# Reading an Interface on a PfpI-Family Protease, Edit by Edit

The target is an intracellular protease of the PfpI family from *Methanosarcina barkeri*.

Target sequence: MLQLVVHDFTTLNTYIELPGHRIPVDVSMSDVKAKDYAGLVVPGGRAPEYIRLYDETIKLVQDFFAAGKPVAVICHGLQLLAAAKVLEGYKVTSYPACAPECRLAGADWQSESVIIDKNLVTAQAWPNYPAWLRAFVELLGASISI

Starting binder, the first baseline: GFRETITFDDDDDDDDDDTVTIEIESDGDDDDGPALVRIKLGNGPAILIIAADKETGKLLALLLAAILLQ

Every structure and effect below is computed, not measured; each effect rests on how a structure prediction model scores the interface.

## Along the C-terminal helix

Lys58 sits on the binder's C-terminal helix and has no steady contact with the target. What should K58R do?

The edit is predicted to be neutral, and the baseline stays. Arg58 finds no steady partner either. One positively charged side chain replaces another away from the contacts, which probably explains the small effect.

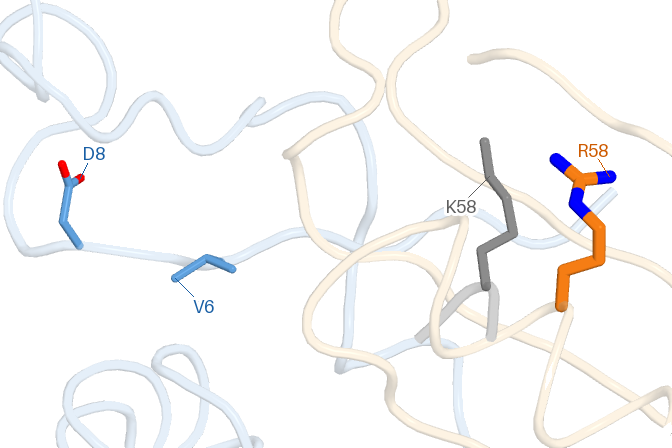
Close-up of K58R, with the old side chain in gray, the new one in orange and the target's Val6 and Asp8 in blue. Dashes in these pictures mark polar contacts in a single prediction; the text follows the consensus of the predictions, so the two can differ.

Leu68, near the end of the same helix, rests against the target's Val137. Does L68F improve on that?

Computed binding is about level, so the baseline is kept. The binder shifts in its predicted pose and Phe68 has no steady contact with the target. The leucine's single contact at the helix end may simply contribute little.

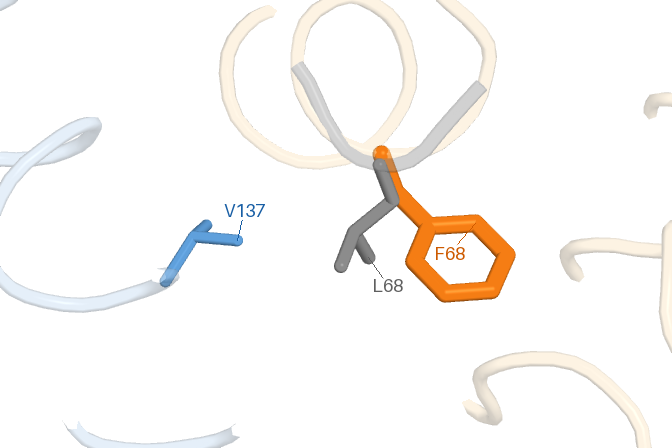
Close-up of L68F, with the target's Val137.

## The central strands and nearby loops

Leu48 lies on strand 4. Its side chain meets the target's Tyr37 and Leu40, while its backbone hydrogen-bonds to Gly39 and Val41. What happens with L48W?

Predicted affinity falls sharply, and the baseline stands. The model no longer settles on a trustworthy placement, so the new contacts can't be read. Tryptophan is nonpolar too, but much larger, and the likely problem is bulk.

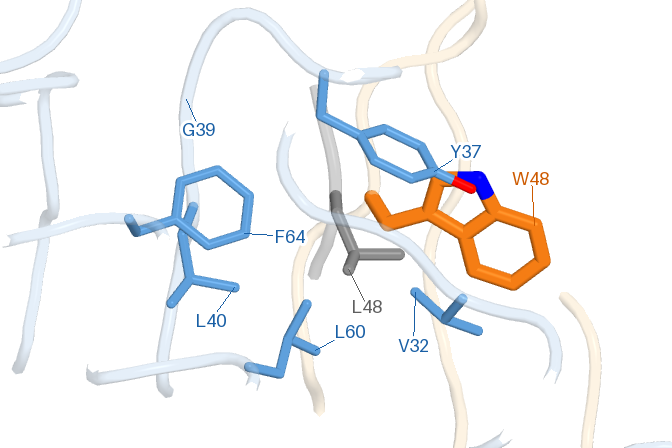
Close-up of L48W, laid onto the earlier design's pose, with the target's Tyr37, Leu40 and Phe64 among the residues drawn.

Lys54, at the start of the helix, lies close to the target's Arg22, and both are positively charged. Is K54L an easy gain?

This design ranks worse, so the edit is dropped. The like charges are no longer neighbors, yet Leu54 makes no steady contact of its own. The contacts don't explain the loss; they show only that removing an apparent repulsion is not enough.

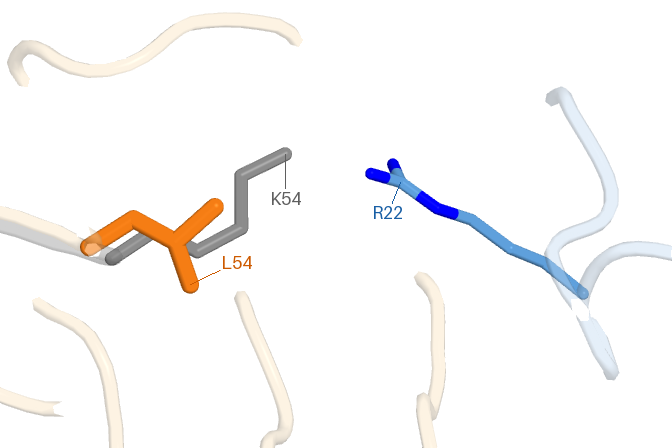
Close-up of K54L, with the target's Arg22.

Arg38, on strand 3, both hydrogen-bonds to the target's Tyr37 and lies against it. What does R38G cost?

The edit is predicted to be strongly deleterious, and the baseline is unchanged. No reliable pose emerges. Glycine has no side chain with which to replace either interaction, which is the probable reason.

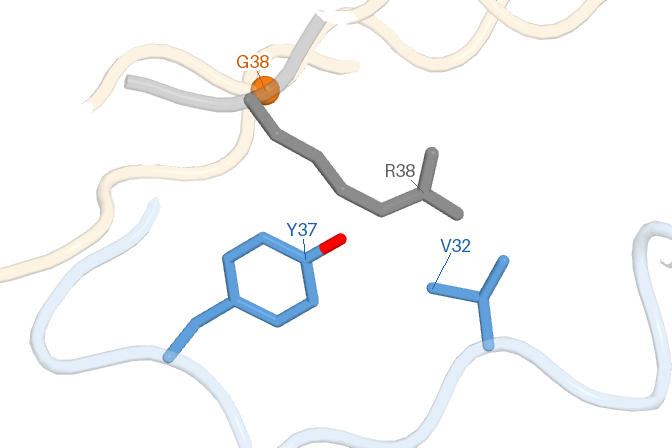
Close-up of R38G, with the target's Val32 and Tyr37.

Two loop residues change together in D10E/D29Y. Asp10 only grazes the target's Tyr15, whereas Asp29 forms a salt bridge with the target's Arg22. Can the design absorb both edits?

It ranks worse than the baseline, which remains in place. Neither Glu10 nor Tyr29 has a steady contact. Tyrosine carries no negative charge to pair with Arg22, so the lost salt bridge is a plausible cause, though the paired edits can't be separated.

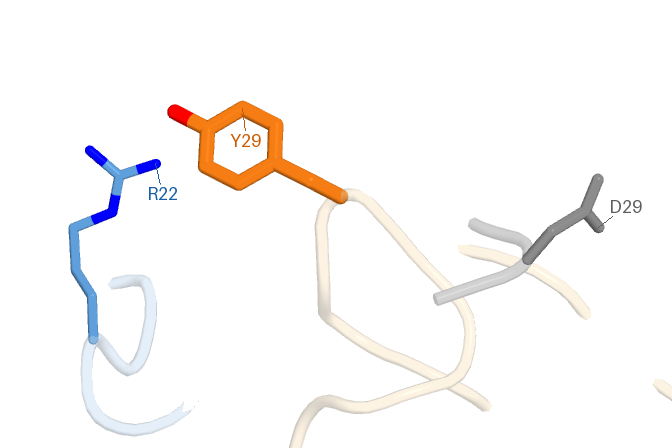
Close-up of D29Y, with the old binder laid onto the new pose and the target's Arg22 drawn.

Back at Leu48, between the target's Tyr37 and Leu40, L48Q offers a side chain closer to leucine in size, but polar. Is size all that matters?

Apparently not: computed binding goes down by a large margin, and Leu48 stays in the baseline. Again the model gives no dependable placement. Glutamine's polar end is probably a poor match for these largely nonpolar surroundings.

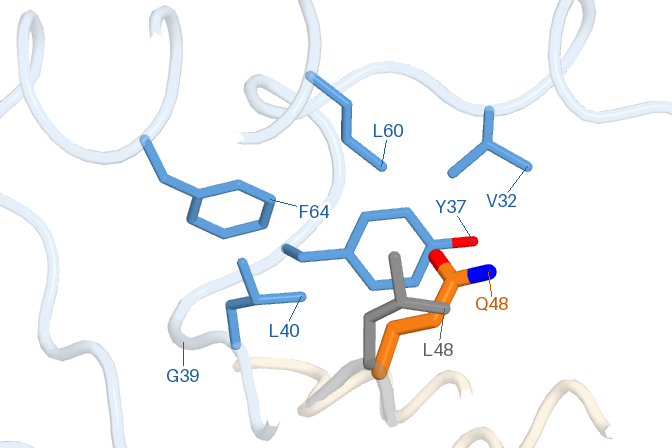
Close-up of L48Q, laid onto the earlier design's pose, with the target's Tyr37, Leu40 and Phe64 among the residues drawn.

Asp9 begins a run of ten consecutive aspartates in the binder and lightly touches the target's Tyr15. What does D9R do?

Predicted affinity rises, and D9R is carried into a new baseline. The pose shifts, but Arg9 gains no steady contact, so the contacts don't account for the benefit. One possibility is that a positive charge eases the repulsion within the binder's own acidic stretch.

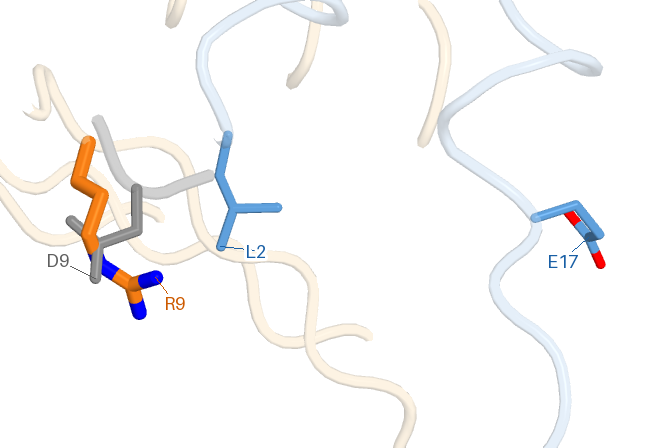
Close-up of D9R, with the target's Leu2 and Glu17.

Ala46 sits in the loop leading into strand 4. It touches the target's Tyr37, and its backbone hydrogen-bonds to Ala38. Can A46P keep both?

It can, and the edit is predicted to be beneficial; the baseline now carries Pro46 as well as Arg9. The backbone bond to Ala38 and the contact with Tyr37 both persist, and the binder's neighboring Pro45 now reaches Tyr37 too. The added nonpolar surface beside that aromatic ring likely helps.

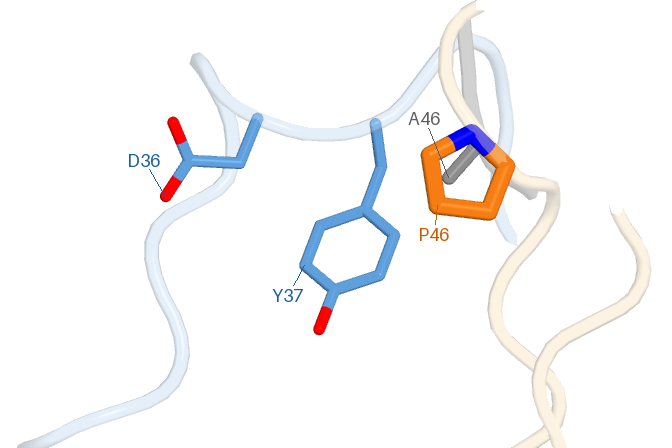
Close-up of A46P, with the target's Asp36 and Tyr37.

## Where the helix meets the sheet

The next design combines I49L/L64Y. Ile49, on strand 4, touches the target's Val41 and Pro43; Leu64, on the helix, touches Leu133. Does a larger helix side chain add to the interface?

The pair ranks far worse, and the baseline holds. Leu49 keeps both of its predecessor's contacts. Tyr64 keeps Leu133 and adds Phe136 and Val137, but the binder's Leu60 loses Trp132, and its Ile67 loses Arg134 and Val137. The bulkier tyrosine may disturb its neighbors, though the blame can't be assigned to one edit.

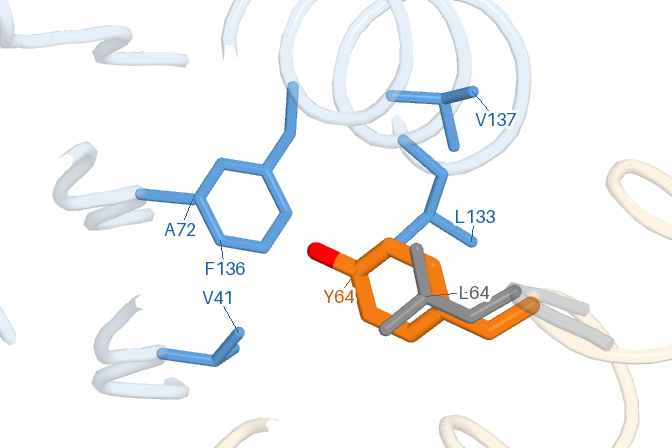
Close-up of L64Y, with the target's Leu133, Phe136 and Val137 among the residues drawn.

E4A/R9E changes two charged positions. Glu4, on strand 1, lies against the target's Arg22, while Arg9 lightly touches Asn13 and Tyr15. What follows when one acid is removed and another is introduced?

Computed binding drops far below the baseline, which is retained. Neither Ala4 nor Glu9 makes a steady contact, the pose shifts, and the binder's Leu60 loses the target's Trp132. Losing the acid near Arg22 and restoring one beside the aspartate run could each hurt; the design does not say which matters more.

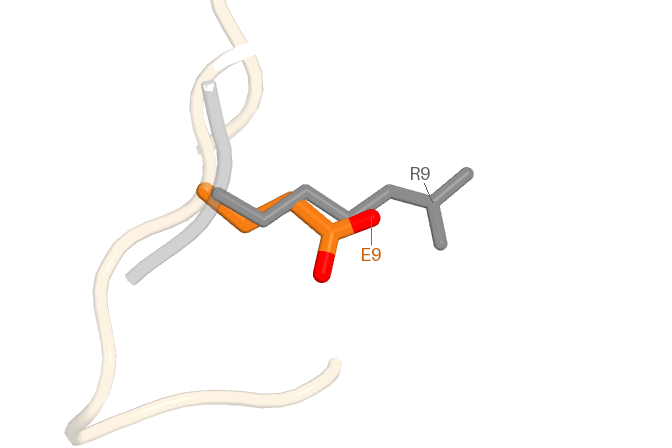
Close-up of R9E, with the old binder laid onto the new pose and no target residue close enough to be drawn.

Ala66, on the helix, has no steady contact with the target. Is there room for A66R?

The edit is predicted to be deleterious, so Ala66 remains. Arg66 has no steady contact either, although the pose shifts. A long, charged side chain may be awkward here, but the contacts give no clear reason.

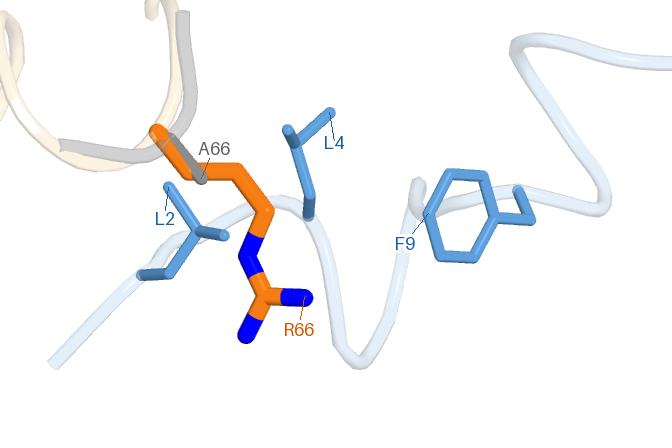
Close-up of A66R, with the target's Leu2, Leu4 and Phe9.

## The outer strands

Phe2, on strand 1, touches the target's Arg22 and Pro24. What does the extra hydroxyl of F2Y change?

Almost nothing in rank: the design scores level with the baseline, which is kept. The pose shifts and Tyr2 loses Pro24 but holds on to Arg22. Keeping an aromatic ring probably preserves most of what matters.

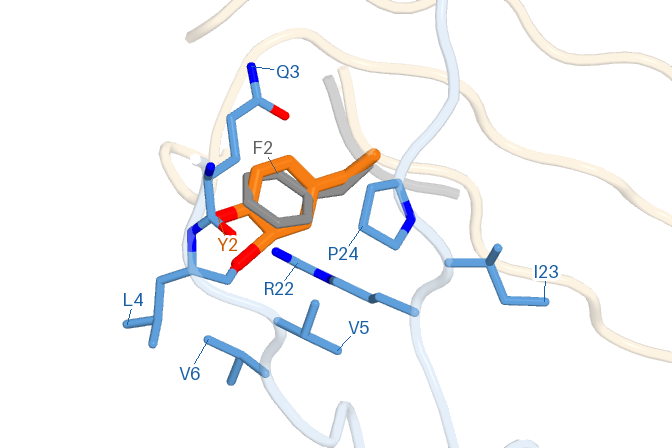
Close-up of F2Y, with the target's Arg22, Ile23 and Pro24 among the residues drawn.

Glu25, on strand 2, rests against the target's Val27. Would the nonpolar side chain of E25L suit that valine better?

This design ranks worse, and Glu25 stays. Leu25 still meets Val27, and new contacts appear elsewhere: Phe2 with the target's Ile23, Ile6 with Glu17, and Pro34 with Met29. But the pose shifts, and the binder's Arg38 loses its hydrogen bond to Tyr37, Pro45 its contact with Tyr37, and Leu63 its contact with Leu133. The gains probably do not repay those losses.

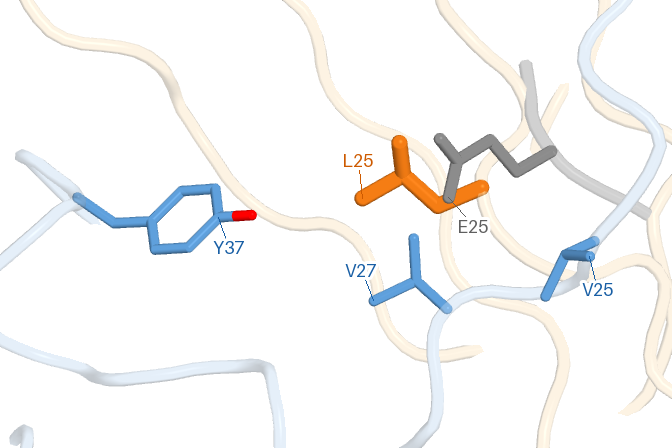
Close-up of E25L, with the target's Val25, Val27 and Tyr37.

R3Y/E4L edits adjacent residues on strand 1. Arg3 hydrogen-bonds through its backbone to the target's Ile23, and Glu4 lies against Arg22. Can two uncharged side chains take over?

The pair is predicted to be strongly deleterious, leaving the baseline as it was. No trustworthy pose remains to show new contacts. Leucine cannot offer Arg22 a negative charge, a likely part of the trouble, but the effect of R3Y is not isolated.

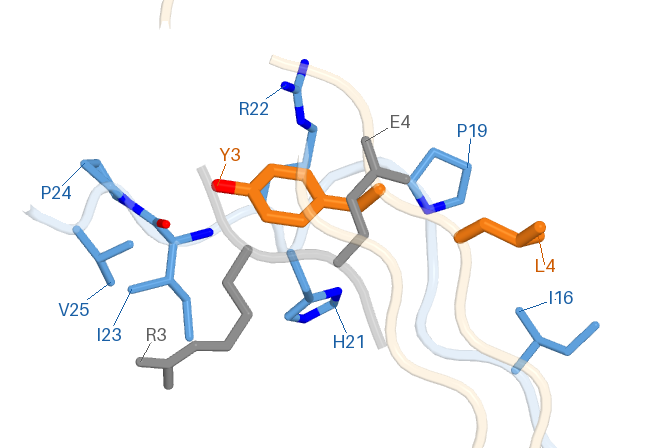
Close-up of R3Y/E4L, laid onto the earlier design's pose, with the target's Arg22, Ile23 and Val25 among the residues drawn.

## Leu60, Leu48 and the start of the chain

Leu60, on the helix, meets the target's Pro43, Tyr129 and Trp132. How much does L60A give up?

Surprisingly little: the edit is predicted to be neutral, and the baseline keeps Leu60. Ala60 retains only Pro43, and Glu25 loses Val27. Elsewhere, however, the binder's Thr7 gains Leu18, Leu48 gains Phe64 and Ile50 gains Ile51. These new contacts may offset the smaller side chain.

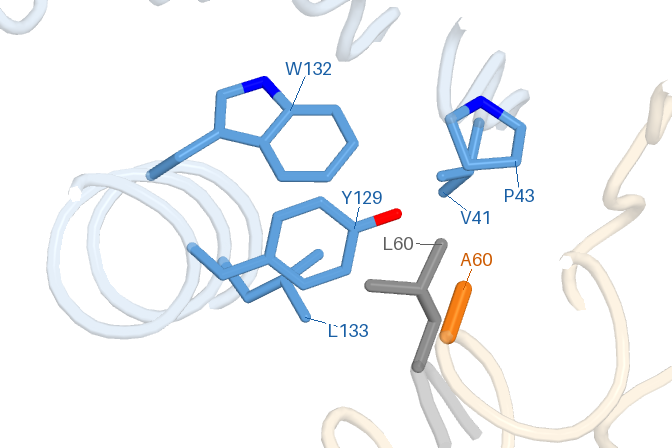
Close-up of L60A, with the target's Pro43, Tyr129 and Trp132 among the residues drawn.

L48G tests Leu48 by removing its side chain altogether. Are the backbone bonds to the target's Gly39 and Val41 enough?

They survive, yet predicted affinity falls steeply and the baseline stands. Gly48 no longer touches Tyr37 or Leu40. The pose shifts, exchanging several contacts: the binder's Leu36 trades Met29 for Val32, for instance, while Leu60 loses Trp132 and Leu63 loses Leu133. The missing nonpolar side chain is the likely cause.

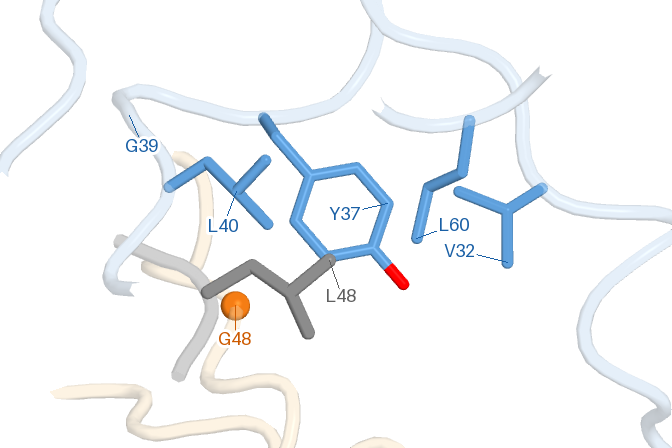
Close-up of L48G, with the target's Tyr37, Gly39 and Leu40 among the residues drawn.

G1S/L60V joins the chain's first residue to the helix. Gly1 hydrogen-bonds through its backbone to the target's Val25; Leu60 meets Pro43, Tyr129 and Trp132. What do a small hydroxyl and a slightly shorter nonpolar side chain bring?

The design ranks better and becomes the baseline. Ser1 keeps the backbone bond, while its side chain hydrogen-bonds to the backbone of Val25 and Val27 and it also touches Asp26. Val60 keeps all three earlier contacts and adds Leu133. The serine's new polar interactions may help, but the credit can't be divided between the edits.

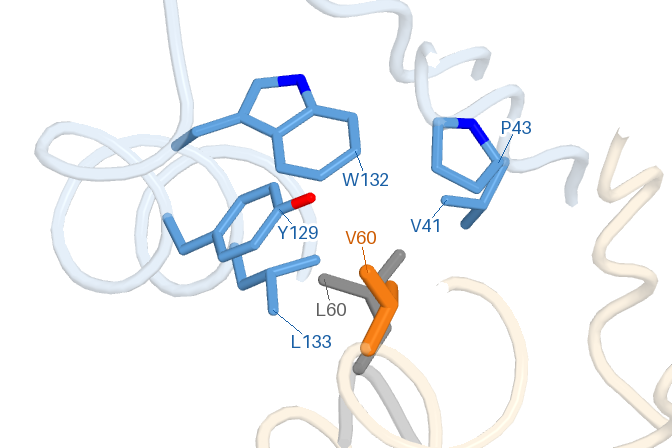
Close-up of L60V, with the target's Pro43, Tyr129, Trp132 and Leu133 among the residues drawn.

## The whole complex and its lessons

The last baseline is the best design overall. It carries G1S, D9R, A46P and L60V, and is predicted to bind far better than the starting binder.

Final binder: SFRETITFRDDDDDDDDDTVTIEIESDGDDDDGPALVRIKLGNGPPILIIAADKETGKLVALLLAAILLQ

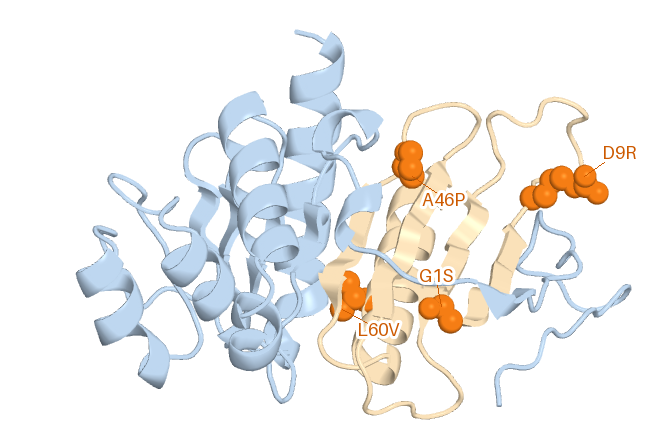
The whole final complex, with the target in pale blue, the binder in pale orange and the side chains that differ from the start as orange spheres.

The predictions favor a binder whose strand 4 lies along the target's Gly39 to Val41, with leucine at position 48. Tryptophan, glutamine and glycine all fare far worse there, so the site seems to want a nonpolar side chain of moderate size as well as the backbone bonds. Beside it, the target's Tyr37 favors Arg38 and a proline at 46; glycine at 38 is best avoided.

On the helix, nonpolar side chains should face the target's Pro43, Tyr129, Trp132 and Leu133. Position 60 tolerates alanine, and valine appears in the best design, though only alongside G1S. Tyrosine at 64 is a risk, with the doubt that it was tried only with I49L. Lys54 and Ala66 are better left alone, while 58 and 68 tolerate the edits tried.

Along strand 1, position 2 accepts either phenylalanine or tyrosine, and serine at 1 is promising. Acidic residues near the target's Arg22, at 4 and 29, look worth keeping, although every edit there came with another. Glu25 is preferred over leucine. At position 9, arginine is favored over aspartate, and the return to an acid ranked far worse, albeit together with E4A.

The broader lesson is to judge a side chain by its fit and its effect on its neighbors: here, extra bulk or extra contacts alone did not reliably improve the prediction.